Researcher: The target is the N-terminal domain of a glutathione S-transferase from Pseudomonadota. Its site is a mostly helical surface bordered by loops, and the binder is a 65-residue minibinder.

Target sequence: MRLIGMLDSPYVRRVAISLKAMGIPFTHEPVSVFRHYDIFAAINPVVKAPTLVAADGTVLMDSTLILDHVERLVPQESRLTPADLHEHARAQRIVGLALVACEKAVQIVYELNLRPVEKQHQPWIDRNRPLRAVALFCRGRR

Starting binder: HITEKEIYAAKIAALSGQRGIQKITGKETTVELEVNEEEVVLIIRTTDKEGDTSELLVRLPINPN

The predicted pose of the binder on its target:
């Protein structure tokens, strides 16, 4: 089983960590969709990371579809999600929220790292206090 | 009542953001997910080379209003 893609991608990391947590042996090949385009295209012509090459040679992509497949390779106690349909639906909702929260966090951190360059006074925002922008960036849901 | 099995995959998914934030900030970064009946909270802690820690919280409701 071969995991193809750079760990700089959050979705490649998600698959790698999930495979380790389930005890599924795999090789990781750090093939960049940008720097190593021809190598990646020879494995998966769609050139999408993560790509997983299964033991039978089937080429899988999309981190959620990959993980749905590989969970079927392990007994229930080793799976990341519950077996009960109702519990599974709640788990999937929470997974989705975790992924969205990561995307929002990256956006907030990126914006905050631009502000010190613009202000010239070197604010200590990123040194000594919680980032307060969460309330503003969360669109005033509360 | 939310069980550990219901949040396990979500806690793993939350770790996916750690390295991206570390690359942007250049700071040692930890990521934690807290889940209760009302919300998911992503907690990101960064530590600079002087040992000073900053914390970012992203809070999302589980149930729509």
């Amino acid at each position: 089983m071969r995991l193809i893609g750079m760990l700089d991608s959050p979705y490649v990391r998600r698959v790698a960590i999930s495979l380790k947590a389930m005890g599924i042996p795999f090789t990781h090949e750090p093939v960049s969709v940008f720097r190593h385009y021809d190598i990646f295209a020879a494995i998966n012509p769609v050139v999408k990371a993560p790509t997983l090459v299964a033991a039978d040679g089937t080429v899988l992509m999309d981190s959620t579809l990959i993980l749905d497949h590989v969970e079927r390779l392990v007994p229930q106690e080793s799976r990341l999600t519950p077996a009960d349909l109702h519990e599974h639906a709640r788990a999937q909702r929470i997974v989705g929220l975790a992924l969205v929260a990561c995307e929002k966090a990256v956006q907030i951190v990126y914006e905050l790292n631009l502000r010190p360059v613009e202000k010239q006074h070197q604010p200590w925002i990123d040194r000594n206090r919680p980032l307060r922008a969460v309330a503003l960036f969360c669109r005033g849901r509360r | 009542h939310i069980t550990e099995k219901e949040i396990y995959a979500a806690k793993i998914a939350a770790l996916s953001g750690q390295r991206g934030i570390q690359k942007i900030t250049g700071k040692e970064t930890t990521v934690e997910l807290e889940v209760n009946e009302e919300e998911v909270v992503l907690i990101i802690r960064t530590t600079d080379k002087e040992g000073d820690t900053s914390e970012l919280l992203v809070r999302l409701p589980i149930n729509p209003n």

Modeller: The structures are computer models, and the binding effects are predicted from them, not measured. The binder lays a helix and three strands against the target's largely hydrophobic stretch from Ile94 to Val109. Its helix also reaches target Pro10 and Leu80, and forms salt bridges with target Asp8 and Arg90.

Researcher: Binder His1, in a loop, makes a backbone hydrogen bond to target Arg90, while Pro61, on the binder's third strand, grazes target Arg93 and Leu97. Is predicted binding better with histidine 1 to tyrosine and proline 61 to serine?

Modeller: No, it is predicted to be far worse, so the starting design remains the current lead. No reliable pose emerges, leaving no contacts to show which change is responsible.

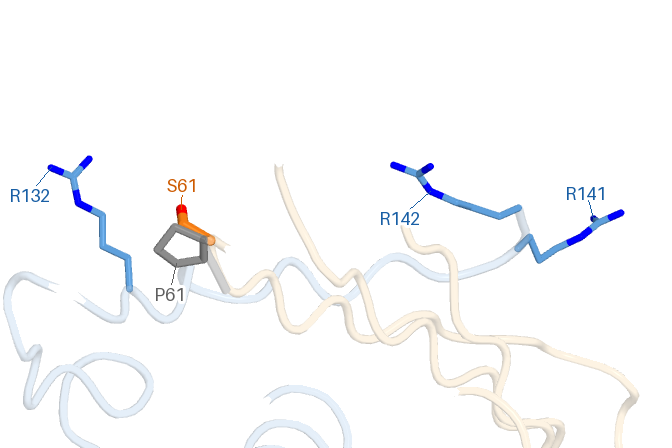
Proline 61 to serine, with the old side chain gray, the new one orange, and target Arg132, Arg141 and Arg142 blue. Each close-up shows one of several predicted models, with close polar atoms joined by dashes; the text follows the consensus of the predictions, so the two can differ.

Researcher: Binder Lys5, on the helix, hydrogen-bonds to the backbone of target Arg79 and touches Thr81 and Pro82. Binder Val35, on the first strand, meets target Ile94. Do lysine 5 to phenylalanine and valine 35 to leucine leave modelled binding intact?

Modeller: No, they severely impair predicted binding and are dropped. The binder's placement becomes uncertain. Lost hydrogen bonding or extra bulk could contribute, but this trial cannot separate them.

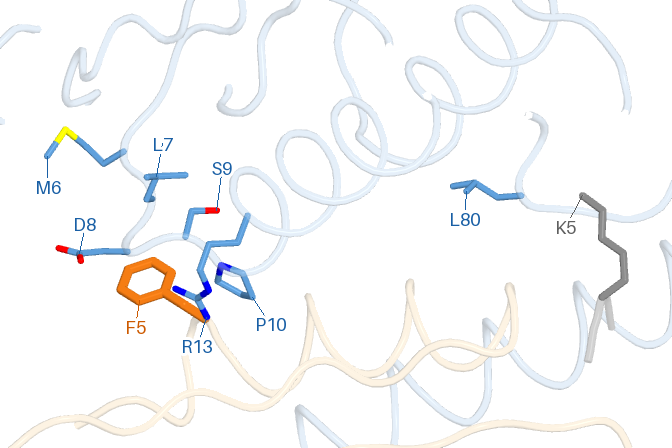
Lysine 5 to phenylalanine, overlaid on the earlier pose, with target Asp8, Pro10, Arg13 and Leu80.

Researcher: Binder Gly20, on the helix, has no consistent contact, and binder Arg59, on the third strand, brushes target Val134. After glycine 20 to phenylalanine and arginine 59 to glutamine, how well is it expected to bind?

Modeller: Better than before, by prediction, and this becomes the current lead. Binder Phe20 rests against target Pro10 and Val106, while binder Gln59 has no stable partner. The ring plausibly covers exposed hydrophobic surface, though neither change is tested alone.

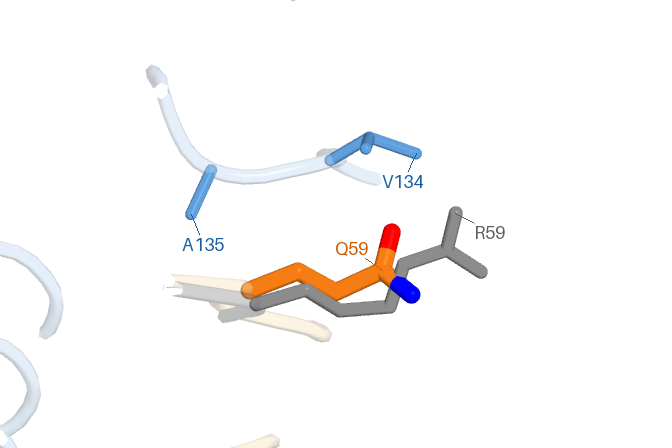
Arginine 59 to glutamine, with target Val134 and Ala135.

Researcher: On the binder's helix, Ala13 touches target Leu99, and Lys23 forms a salt bridge with target Asp8. What happens with alanine 13 to leucine and lysine 23 to methionine?

Modeller: Predicted binding is roughly unchanged, so neither is kept. The leucine reaches target Arg14, Ala98 and Leu99, while the methionine touches Asp8 without a salt bridge. Binder Leu15, Ser16 and Ile21 lose contacts, so gains and losses may cancel.

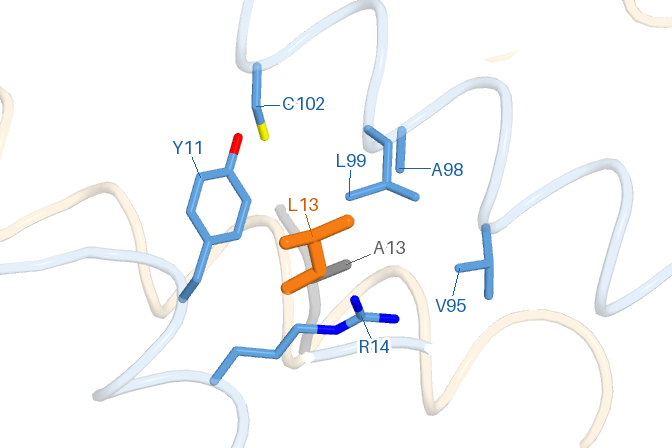
Alanine 13 to leucine, with target Arg14, Ala98 and Leu99.

Researcher: Binder Arg19, on the helix, lies against target Asp8 and the like-charged Arg13. Binder Leu60, on the third strand, touches target Leu97, Val100 and Ala101. How is binding affected by arginine 19 to glutamate and leucine 60 to isoleucine?

Modeller: Very negatively in the prediction, and the current lead stands. The pose shifts, and neither new residue holds a contact. Glutamate may be repelled by target Asp8, or isoleucine's branching near the backbone may fit poorly.

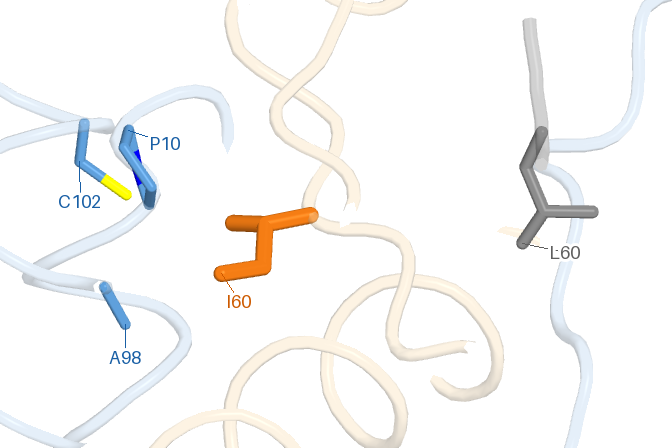
Leucine 60 to isoleucine, with the old binder overlaid on the new pose beside target Pro10, Ala98 and Cys102.

Researcher: Binder Val40, on the second strand, meets target Leu97, while binder Glu55, on the third, has no regular partner. Is the variant with valine 40 to alanine and glutamate 55 to isoleucine expected to bind less well than the current lead?

Modeller: Yes, predicted binding is far weaker, and both are discarded. There is no dependable pose to interpret, though shrinking the valine might remove useful hydrophobic packing.

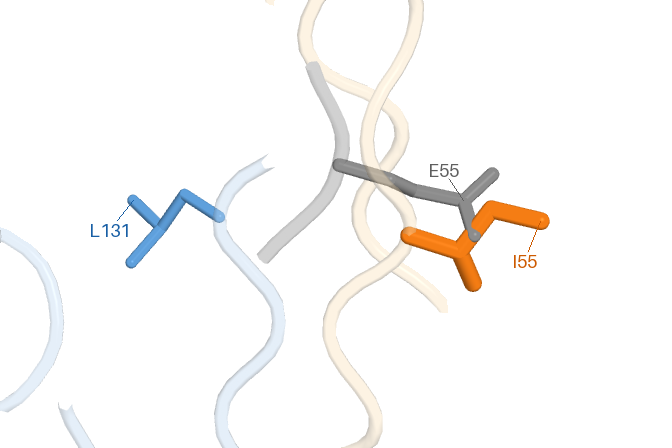
Glutamate 55 to isoleucine, overlaid on the earlier pose, with target Leu131.

Researcher: Back on the helix, binder Ala13 touches target Leu99. Is predicted binding better with alanine 13 to lysine?

Modeller: No, it is predicted to be far worse, so alanine stays. No trustworthy pose appears. Since leucine is tolerated in its paired trial, charge seems a likelier problem than size: lysine would sit against hydrophobic surface near the target's positive Arg14.

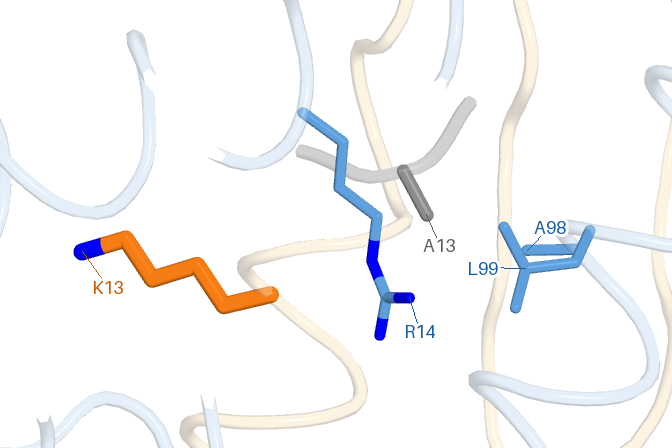
Alanine 13 to lysine, overlaid on the earlier pose, with target Arg14, Ala98 and Leu99.

Researcher: Binder Glu6, early in the helix, touches target Glu87 and forms a salt bridge with target Arg90. Does glutamate 6 to tyrosine leave modelled binding intact?

Modeller: No, it impairs predicted binding and is not kept. Tyrosine still touches Glu87 but gives up the salt bridge, the likely cost. Binder Leu15 also loses target Ile17, and new contacts from binder Tyr8 and Pro61 apparently do not compensate.

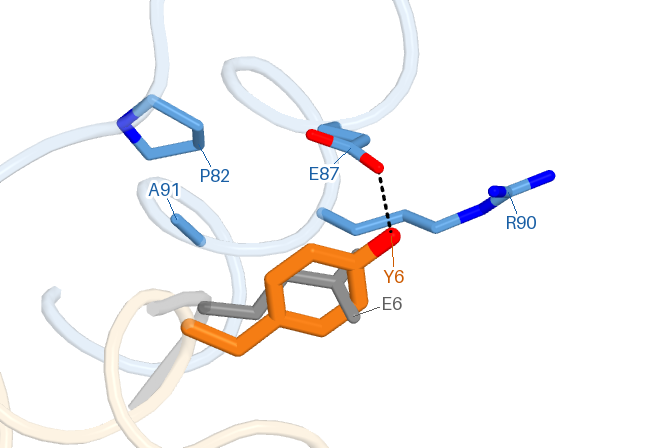
Glutamate 6 to tyrosine, with target Glu87 and Arg90.

Researcher: Binder Gly17, on the helix, only skims target Pro10 and Cys102. After glycine 17 to phenylalanine, how well is it expected to bind?

Modeller: Better than before, the prediction says, and the change joins the current lead. The ring nestles against target Pro10, Tyr11, Cys102 and Val106. It probably fills a hydrophobic hollow that glycine leaves empty, outweighing packing lost at binder Glu6, Leu15 and Ser16. Replacing glycine may also steady the helix.

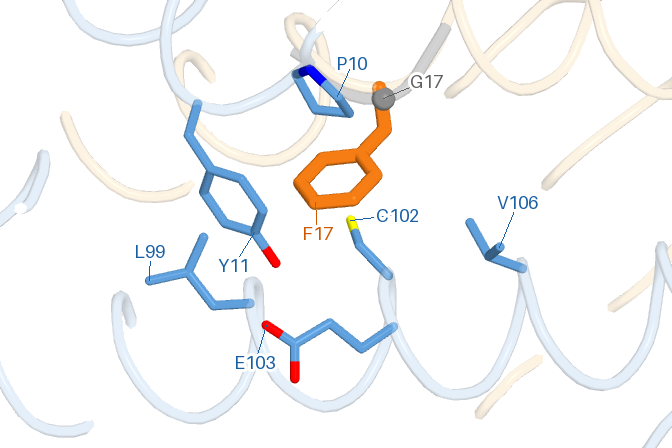
Glycine 17 to phenylalanine, with target Pro10, Tyr11, Cys102 and Val106.

Researcher: Binder Glu50, in a loop, grazes target Arg142. What happens if we go with glutamate 50 to phenylalanine?

Modeller: Nothing really; predicted binding is roughly unchanged, and glutamate stays. The ring finds no lasting contact, so it probably buries little. Binder Pro61 gains a backbone hydrogen bond to target Arg93, without evident benefit.

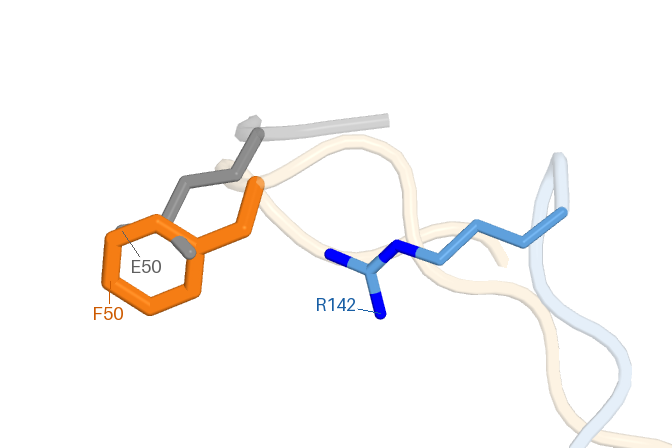
Glutamate 50 to phenylalanine, with target Arg142.

Researcher: The binder's terminal His1 now just brushes target Arg90, and its second-strand Leu42 touches target Ala101 and Cys102. How is binding affected by histidine 1 to phenylalanine and leucine 42 to phenylalanine?

Modeller: It isn't, really, in the prediction, so neither is adopted. Binder Phe1 stays at the margin. Binder Phe42 adds target Ala105, but binder Lys5 loses its packing against target Thr81 and Pro82, perhaps offsetting that.

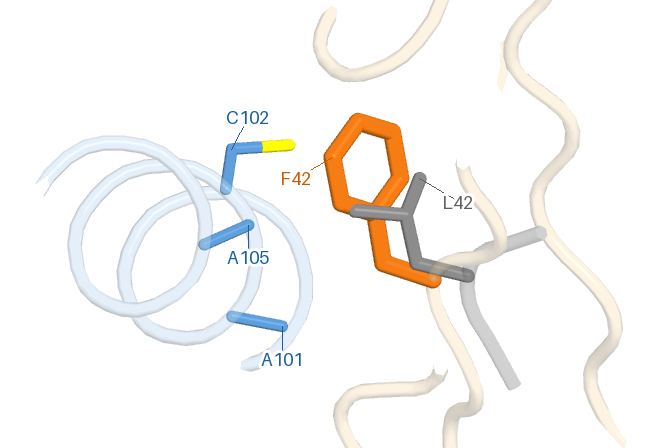
Leucine 42 to phenylalanine, with target Ala101, Cys102 and Ala105.

Researcher: Binder Asp48, on the second strand, has no persistent contact, and binder Asp52, on the third, skims target Gly140, Arg141 and Arg142. With aspartate 48 to methionine and aspartate 52 to serine, is predicted binding weaker than the current lead's?

Modeller: No, it is predicted to bind about as well, and the current lead stays. Serine settles against target Gly140, while methionine finds no regular partner. Both positions seem peripheral.

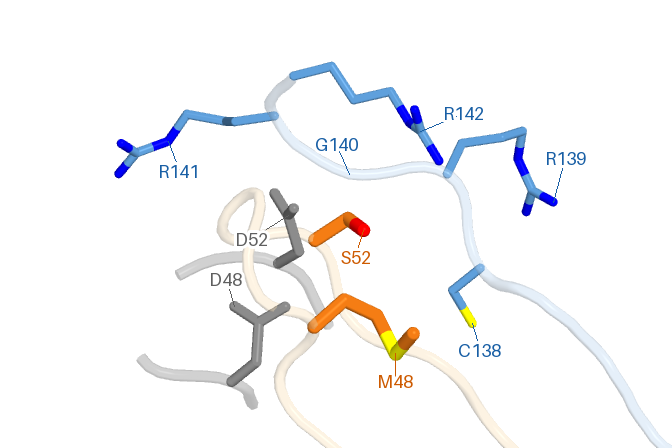
Aspartate 52 to serine and aspartate 48 to methionine, with target Cys138 through Arg142.

Researcher: Binder Glu6 still touches target Glu87 and pairs with Arg90, while binder Ile44, on the second strand, grazes target Ala105. Is predicted binding better with glutamate 6 to aspartate and isoleucine 44 to valine?

Modeller: No, it is predicted to be about the same, and neither is kept. Aspartate preserves the salt bridge, though near the like-charged Glu87, and valine still grazes Ala105. Together with the tyrosine result, this suggests that charge matters more than length at binder position 6.

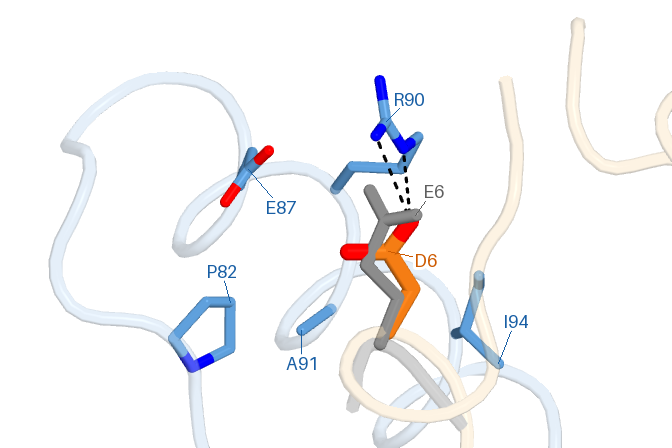
Glutamate 6 to aspartate, with target Glu87 and Arg90.

Researcher: The binder's helical Lys5 contacts target Arg79, Thr81 and Pro82, and its third-strand Val58 touches target Ala101 and Ala105. Do lysine 5 to aspartate and valine 58 to phenylalanine leave modelled binding intact?

Modeller: Yes, predicted binding is essentially untouched, and the current lead stands. Aspartate loses the hydrogen bond and most packing, while the ring meets target Lys104, Ala105 and Ile108. The effects may balance, or both may be small.

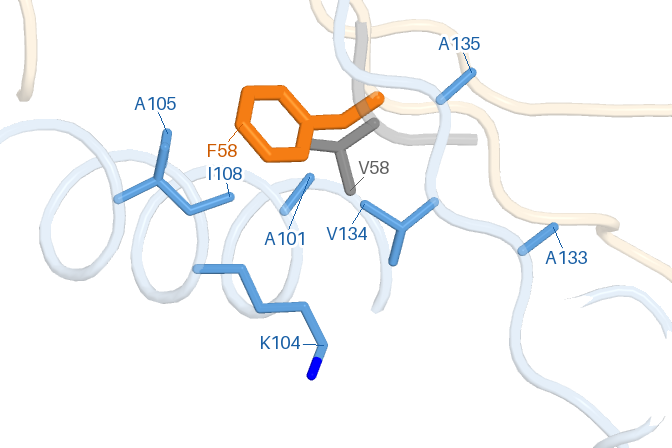
Valine 58 to phenylalanine, with target Lys104, Ala105 and Ile108.

Researcher: Binder Tyr8, on the helix, leans on target Leu80. After tyrosine 8 to phenylalanine, how well is it expected to bind?

Modeller: About as well as before, by prediction, so tyrosine stays. Phenylalanine keeps the same contact, suggesting that the hydroxyl adds little.

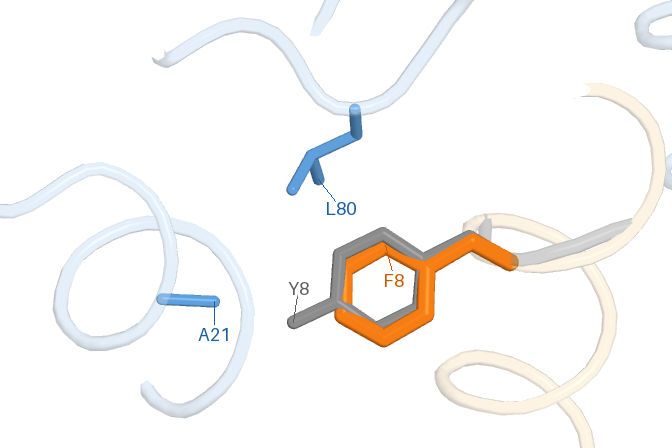
Tyrosine 8 to phenylalanine, with target Ala21 and Leu80.

Researcher: The binder's loop residue Glu50 lightly touches target Arg142. What happens with glutamate 50 to lysine?

Modeller: Predicted binding is roughly unchanged, and the change is left out. Lysine makes no consistent contact. With acidic, aromatic and basic residues faring alike, this position probably contributes little.

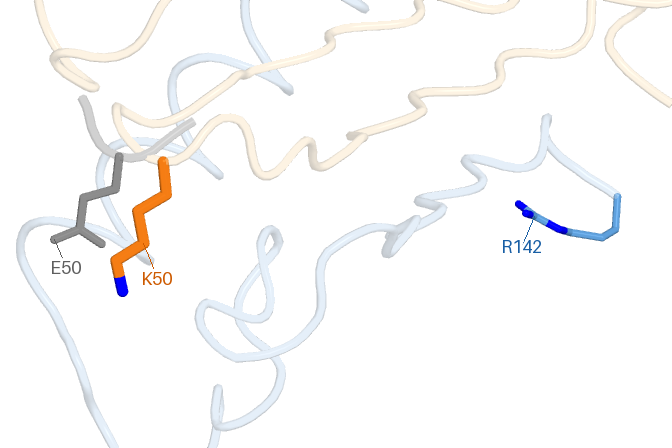
Glutamate 50 to lysine, with target Arg142.

Researcher: Which design comes out best overall?

Modeller: The one carrying glycine 17 to phenylalanine, glycine 20 to phenylalanine and arginine 59 to glutamine. It is predicted to bind far better than the start, with a confidently modelled interface.

Final binder: HITEKEIYAAKIAALSFQRFIQKITGKETTVELEVNEEEVVLIIRTTDKEGDTSELLVQLPINPN

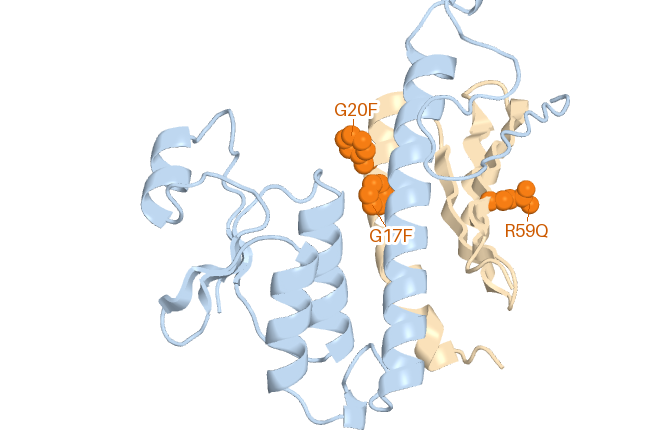
The whole final complex, with the target pale blue, the binder pale orange, and side chains that differ from the start as orange spheres.

Researcher: What does this target want from a binder?

Modeller: The predictions favor large hydrophobic side chains on the binder's helix facing target Pro10 and Val106. Phenylalanine at 17 has direct support, and phenylalanine at 20 has support from a paired change. They also favor an acidic residue at binder position 6 for target Arg90, and a nonpolar one at 13. On the strands, binder Val40, Leu42, Val58 and Leu60 cover the target's helix from Leu97 to Ala105, and pairs that add bulk at 42 or 58 bring no predicted gain.

The predictions argue against lysine at binder position 13 and against giving up the salt bridge at 6. Changes to binder Arg19, Val35, Val40, Leu60 and Pro61 deserve caution, as do tyrosine at 1 and phenylalanine at 5, although each is implicated only as part of a pair.